The target is a RelE/StbE family addiction module toxin.

Target sequence: MDFKVIWTPRGLESLRSALEYVAERNPDAAARLGTAILRGVGRLEQFPHLGHVFHKLGRDDVREMPVRPYRVFYRVIEPQRVVYVLTVWHGARQEPDFQGDDIQ

Starting minibinder sequence: MDIDYEQDLSGLSAEEQLKIKKNDFIEFIEYLKKMLKNIIEYPKSTKEEIKQAKKLKKLILKLEKNYIKRFKKSQ

Predicted complex (target, then binder):
């Protein structure tokens, strides 16, 4: 009964940006961050509701999972049993804007 | 939820800590290589998915190359 986890293009780009930023300063920290993100995302196959609902959108299908100092945003589509990883977002930034293409 | 990328290694020897860091790096690189290969080779992947996967793969290969150099400098 596992969900399929799919990385969106924005998800892949944001993962790359986060890892590149950290790796410029500490390659070992980049590996640890990447492992933590991937292990957390991997758990969404069995536990898609593990993260918290991102309430600012007024909907319950976009959730976030902290991998400090980053936040991993994802969308759960129950009928299709799919999780889309939307973005990896640094917690000090203004919250991400999810319009049109990200959610539809 | 308890994802901890800064593992508590204080109870381990320096040798044990190094082994864990090596294993974490290897696991990270190999997982991403596999994931990205699957995206690139999947017939239904969009051009934008493939483009971003290739960019991430390029970064991962660079990180691997730099790691191998650091590991070999003591030989």
């Amino acid at each position: 009964m596992d969900f399929k986890v799919i990385w969106t293009p924005r998800g892949l780009e944001s993962l790359r940006s986060a890892l590149e930023y950290v790796a410029e300063r500490n390659p070992d920290a980049a590996a640890r961050l990447g492992t933590a993100i991937l292990r957390g995302v991997g758990r969404l196959e069995q536990f898609p509701h593990l993260g918290h609902v991102f309430h600012k959108l007024g909907r319950d299908d976009v959730r976030e999972m902290p991998v400090r100092p980053y936040r991993v945003f994802y969308r759960v589509i129950e009928p299709q049993r799919v999780v889309y990883v939307l973005t990896v977002w640094h917690g000090a930034r203004q919250e991400p804007d999810f319009q049109g293409d990200d959610i539809q | 939820m308890d994802i901890d990328y800064e593992q508590d290694l204080s109870g381990l020897s320096a040798e044990e800590q190094l082994k864990i860091k090596k294993n974490d790096f290897i696991e990270f690189i190999e997982y991403l290589k596999k994931m990205l290969k699957n995206i690139i080779e999947y017939p239904k992947s969009t051009k934008e998915e493939i483009k971003q996967a290739k960019k991430l793969k390029k970064l991962i290969l660079k990180l691997e190359k730099n790691y191998i150099k650091r590991f070999k400098k003591s030989q």

All structures and outcomes here are computed predictions, not measurements, and real binding may differ.

The first variant carries the swap I3→M, and predicted affinity holds about level. In the binder's N-terminal loop, I3 rests against target A36, M65 and V67, whereas methionine finds no lasting partner. Those contacts therefore seem to count for little. The starting sequence remains the best design so far.

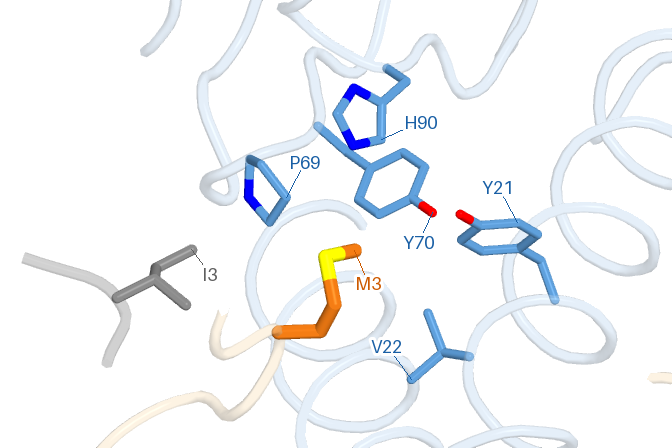
I3→M near target Y21, V22, P69, Y70 and H90, with the old binder overlaid on the new pose, the old side chain gray, the new one orange and target residues blue. Only one of the repeated predictions is pictured each time, with dashes for its possible hydrogen bonds; the text goes by what most predictions agree on, which may be fewer bonds.

With I39→V, predicted affinity falls. The isoleucine, in the binder's first helix, meets target L12. Valine, one carbon smaller, loses that contact here, and binder Y5 also loses its backbone hydrogen bond to target R32. Either loss could contribute.

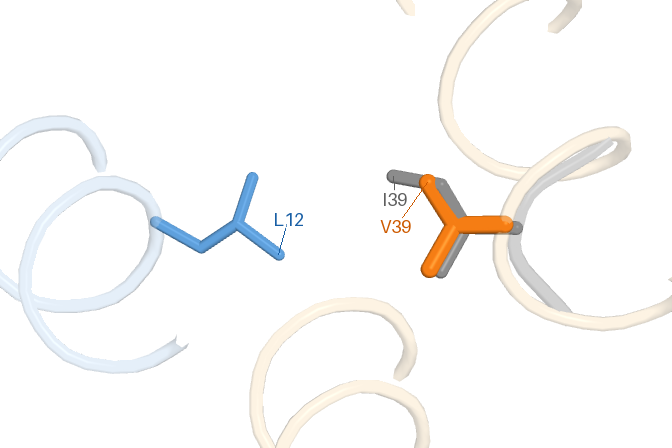
I39→V beside target L12.

Predicted affinity also falls with F25→I. This first-helix phenylalanine only grazes target A31, while isoleucine settles against both A31 and D28 of the target. Binder F28 gains contacts too, but Y5 loses its backbone hydrogen bond and L63 leaves target A23. A closer local fit may come at a cost elsewhere.

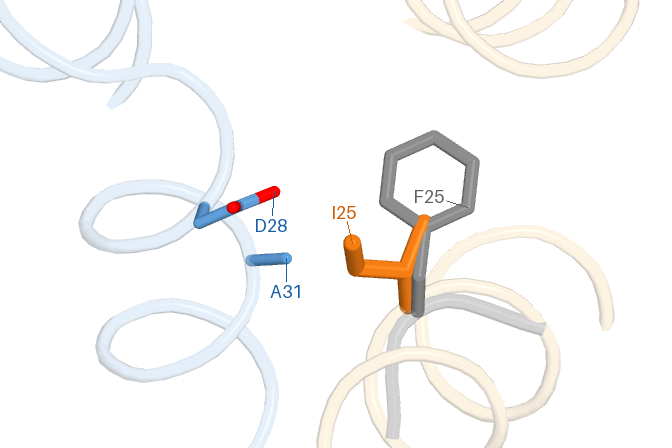
F25→I beside target D28 and A31.

The next variant combines E27→Y/A53→L/L59→W, and predicted affinity falls steeply. Beforehand, binder E27 forms a salt bridge with target R39. On the second helix, A53 lies just within reach of target L12, and L59 lies along target R16, L19 and E20. The variant cannot be placed reliably on the target. Lost charge pairing and added bulk are both plausible causes.

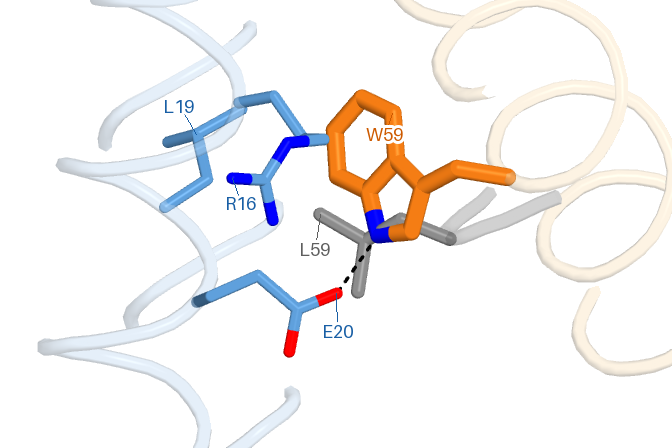
L59→W with target R16, L19 and E20.

With E49→A, predicted affinity rises. The second-helix glutamate sits against target P9, while alanine only brushes target P9 and L12. Elsewhere, binder K21 reaches target D28, and binder Y31 gains contact with target T35 and a hydrogen bond to R39, although the binder's L56, L59 and L63 each give up some contact. Removing a carboxylate from beside a nonpolar patch may let the helices settle more favorably. This becomes the best design so far.

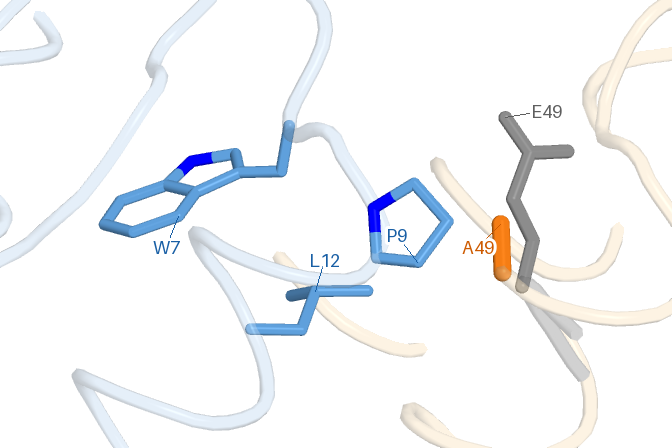
E49→A near target W7, P9 and L12.

On that background, Y5→R/T46→S/R70→G makes predicted affinity fall sharply. Binder Y5 had nestled among target A29, R32, L33, R68 and P69, loop residue T46 had skimmed target P9, and second-helix R70 had paired with target D28. No dependable binding arrangement emerges. An arginine among target arginines could be repelled, and glycine both removes a salt bridge and tends to weaken helices, but the effects cannot be separated.

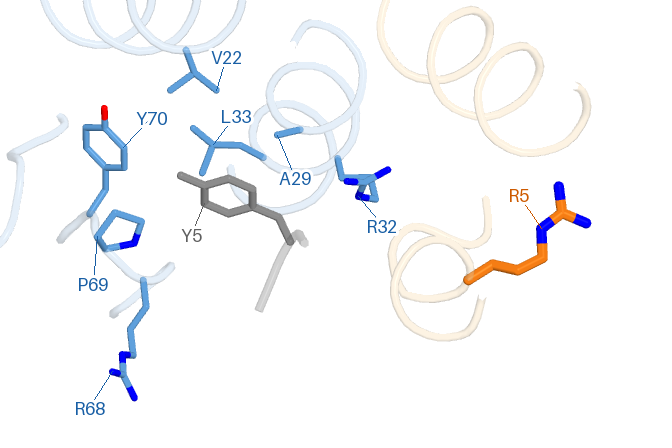
Y5→R, overlaid on the earlier pose, among target residues including R32, L33, R68 and P69.

Predicted affinity falls with E27→A. On the binder's first helix, the glutamate touches target T35 and pairs with target R39, and alanine does neither. The salt bridge from binder K21 to target D28 also disappears. New nonpolar contacts elsewhere apparently fail to compensate, which suggests that charge pairing matters here.

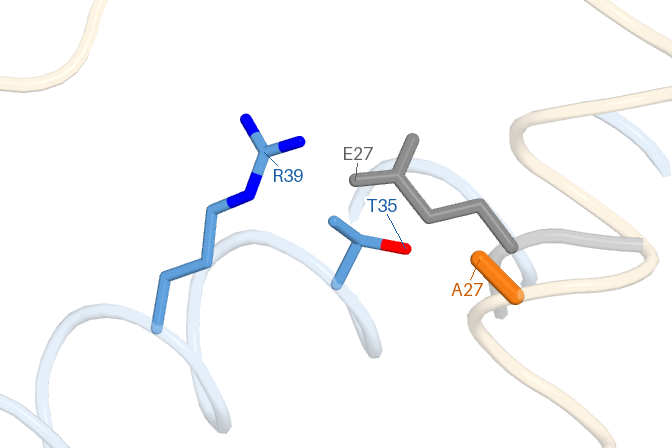
E27→A beside target T35 and R39.

For D2→S/F28→Y/L56→V, the fall in predicted affinity is large. Binder D2 had no regular partner, but F28 fitted against target L19, A31 and G34, and L56 leaned on target R16. The variant's position on the target is uncertain. A ring lying so close to a target helix may have no room for a hydroxyl, though the shorter valine could also matter.

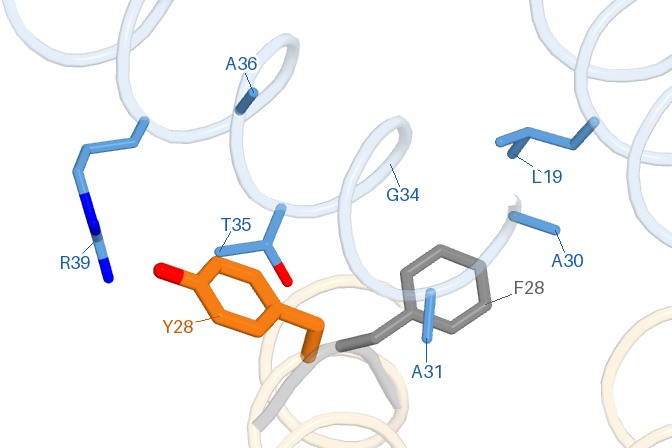
F28→Y, overlaid on the earlier pose, near target residues including L19, A31, G34 and T35.

I39→M/Q52→N/L56→W likewise brings a steep fall in predicted affinity. Binder M39 keeps only a faint contact with target L12. On the second helix, Q52 had spanned target P9, L12 and E13, but the shorter asparagine scarcely reaches E13. Tryptophan spreads over target L15, R16 and L19, and the binder shifts, losing its K21 salt bridge. The large ring may displace the helices, although no swap is isolated.

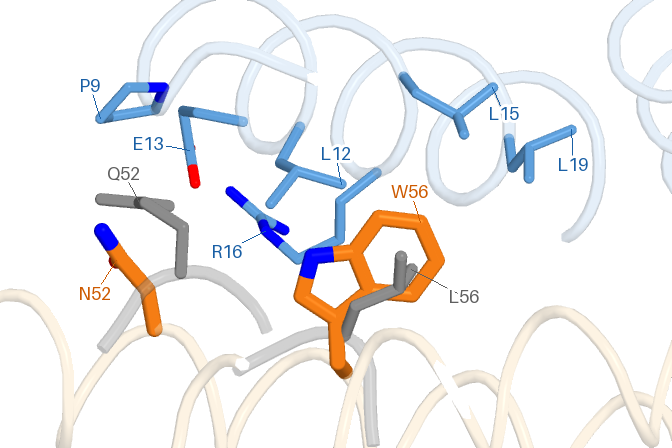
L56→W and Q52→N with target P9, L12, E13, L15, R16 and L19.

With L56→K alone, predicted affinity again falls sharply. The binder's leucine had rested against target R16, and with lysine no convincing complex is predicted. A likely explanation is that a positive charge is poorly tolerated beside that arginine and the target's nearby leucines.

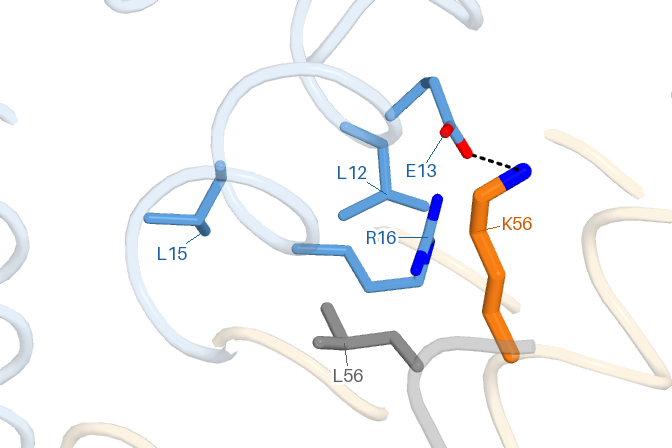
L56→K near target L12, E13, L15 and R16.

M1→L leaves predicted affinity essentially unchanged. The binder's first residue trades glancing contacts with target G40, M65 and P66 for contact with target R25. This tip of the chain seems free to move without much consequence, and the swap is not kept.

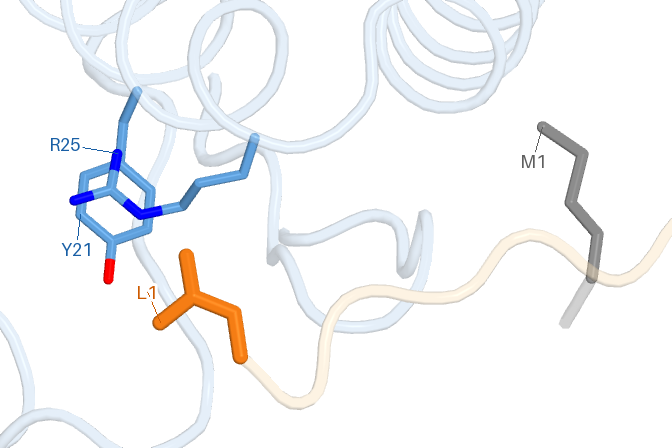
M1→L near target Y21 and R25, with the old binder overlaid on the new pose.

Predicted affinity falls a long way with D2→N/F28→Y/E48→A. Binder D2 had no lasting contact, F28 occupied the patch at target L19, A31 and G34, and second-helix E48 touched target P9. The new contacts cannot be read with confidence. Both variants containing Y28 fare badly, which casts suspicion on the hydroxyl without proving it responsible.

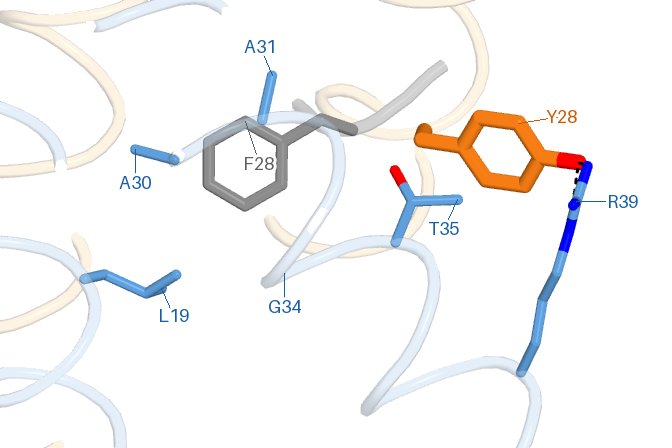
F28→Y with target residues including L19, A31, G34 and T35.

The swap E6→D makes predicted affinity fall. In the binder's N-terminal loop, glutamate only brushes target R32, and aspartate has no stable partner. Farther away, binder Y31 loses its hydrogen bond to target R39, and binder M35 leaves target L15. The local contacts do not explain the result.

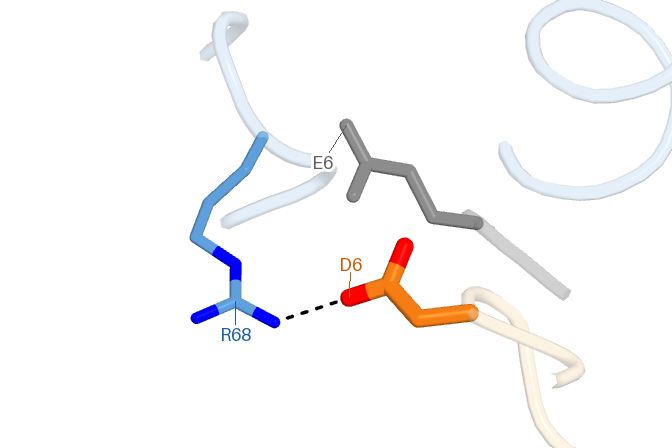
E6→D and target R68, with the old binder overlaid on the new pose.

With I3→V/E6→Q/L63→S, predicted affinity falls heavily. The two loop positions keep their contacts with target A36 and, faintly, R32, while second-helix position 63 loses a marginal one with target A23. Binder L59 also parts from target R16, and binder K62 from target E20. Serine might unsettle the helix, but these modest changes hardly account for so large a fall.

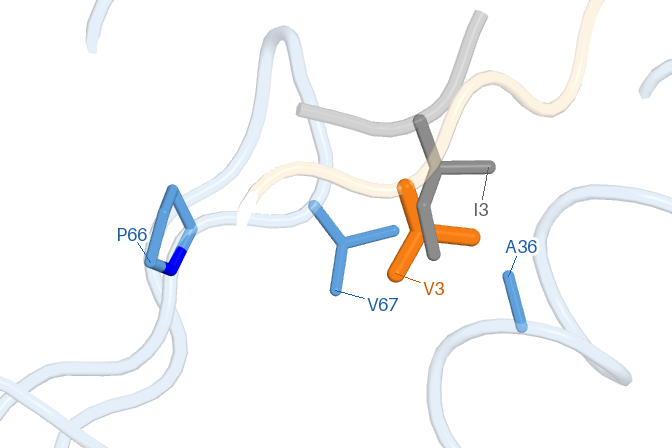
I3→V beside target A36, P66 and V67.

With E30→K/Y31→E/Q52→E, predicted affinity rises. Binder position 30 has no steady contact before or after. First-helix E31 stays against target L38 and replaces tyrosine's hydrogen bond to target R39 with a salt bridge. Binder E52 retains glutamine's contacts with target P9, L12 and E13 and adds a salt bridge to target R16, despite the like charge of E13 nearby. Binder D4 also pairs with target R68, while the link from binder K62 to target E20 is lost. Matching acids to arginines probably helps, though no single swap can take the credit. All three are carried forward in the best design so far.

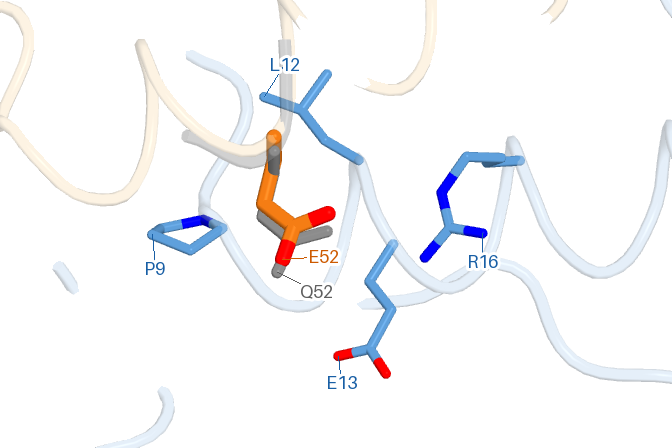
Q52→E with target P9, L12, E13 and R16.

Adding E6→W leaves predicted affinity about the same. The loop glutamate had skimmed target N26 and R32. Tryptophan lies against target A29, but the bridge from binder D4 to target R68 is lost. Gain and loss may cancel, and the swap is not retained.

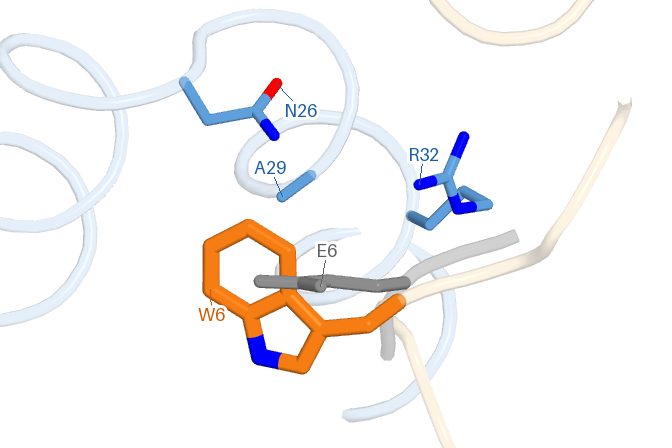
E6→W near target N26, A29 and R32.

Predicted affinity is also steady with F25→M/I39→V/N66→E. Binder M25 engages target P27 and A31 more fully than phenylalanine did, and second-helix position 66 stays out of contact. Valine this time keeps its contact with target L12, so its effect seems to depend on the surrounding sequence. Losses elsewhere, including binder D4's salt bridge, may offset any gain. These swaps are not kept.

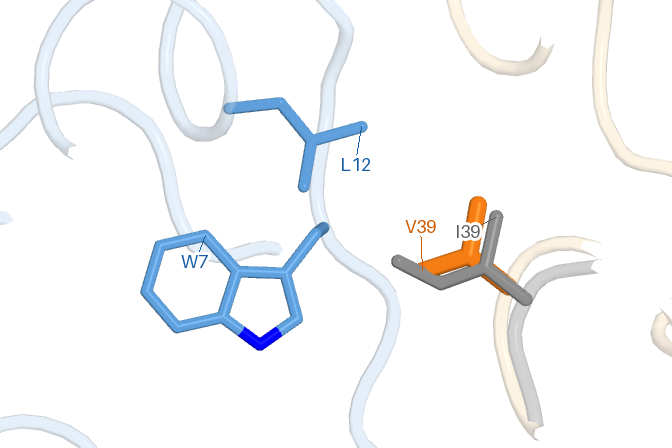
I39→V beside target W7 and L12.

The best design overall carries E30→K/Y31→E/E49→A/Q52→E, with a confidently modelled interface and higher predicted affinity than the start.

Final sequence: MDIDYEQDLSGLSAEEQLKIKKNDFIEFIKELKKMLKNIIEYPKSTKEAIKEAKKLKKLILKLEKNYIKRFKKSQ

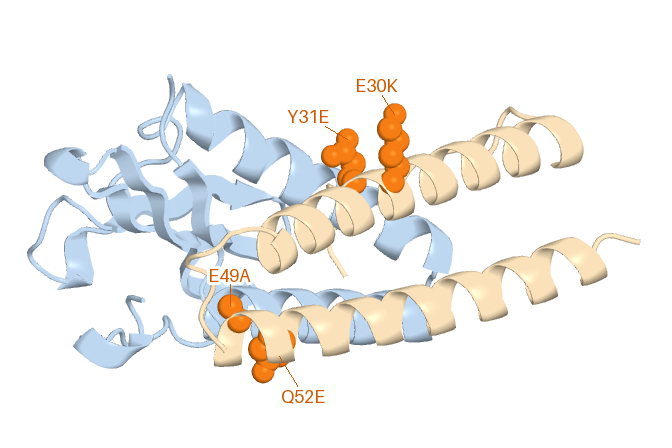
The whole final complex, with the target pale blue, the binder pale orange and the side chains that differ from the start as orange spheres.

For this target, the predictions favor a nonpolar center bordered by matched charges. In the center, binder F28 lies against target L19, A31 and G34, while binder L32, M35, I39 and L56 together cover target W7, L12, L15 and L38. Around it, acids at binder positions 27 and 31 meet target R39, and those at 52 and 24 meet target R16 and R32, respectively. The binder's basic K21 and R70 pair with target D28. Alanine is preferred to glutamate at binder position 49, and the aromatic Y5 ties the N-terminal loop to the target around L33, R68 and P69.

The predictions argue most directly against lysine at binder position 56, removing the acid at 27, isoleucine at 25 and aspartate at 6, and shortening I39 brings no evident benefit. Tyrosine at 28, tryptophan at 56 or 59, serine at 63 and the loss of Y5 or R70 also call for caution, although that evidence comes only from combined swaps.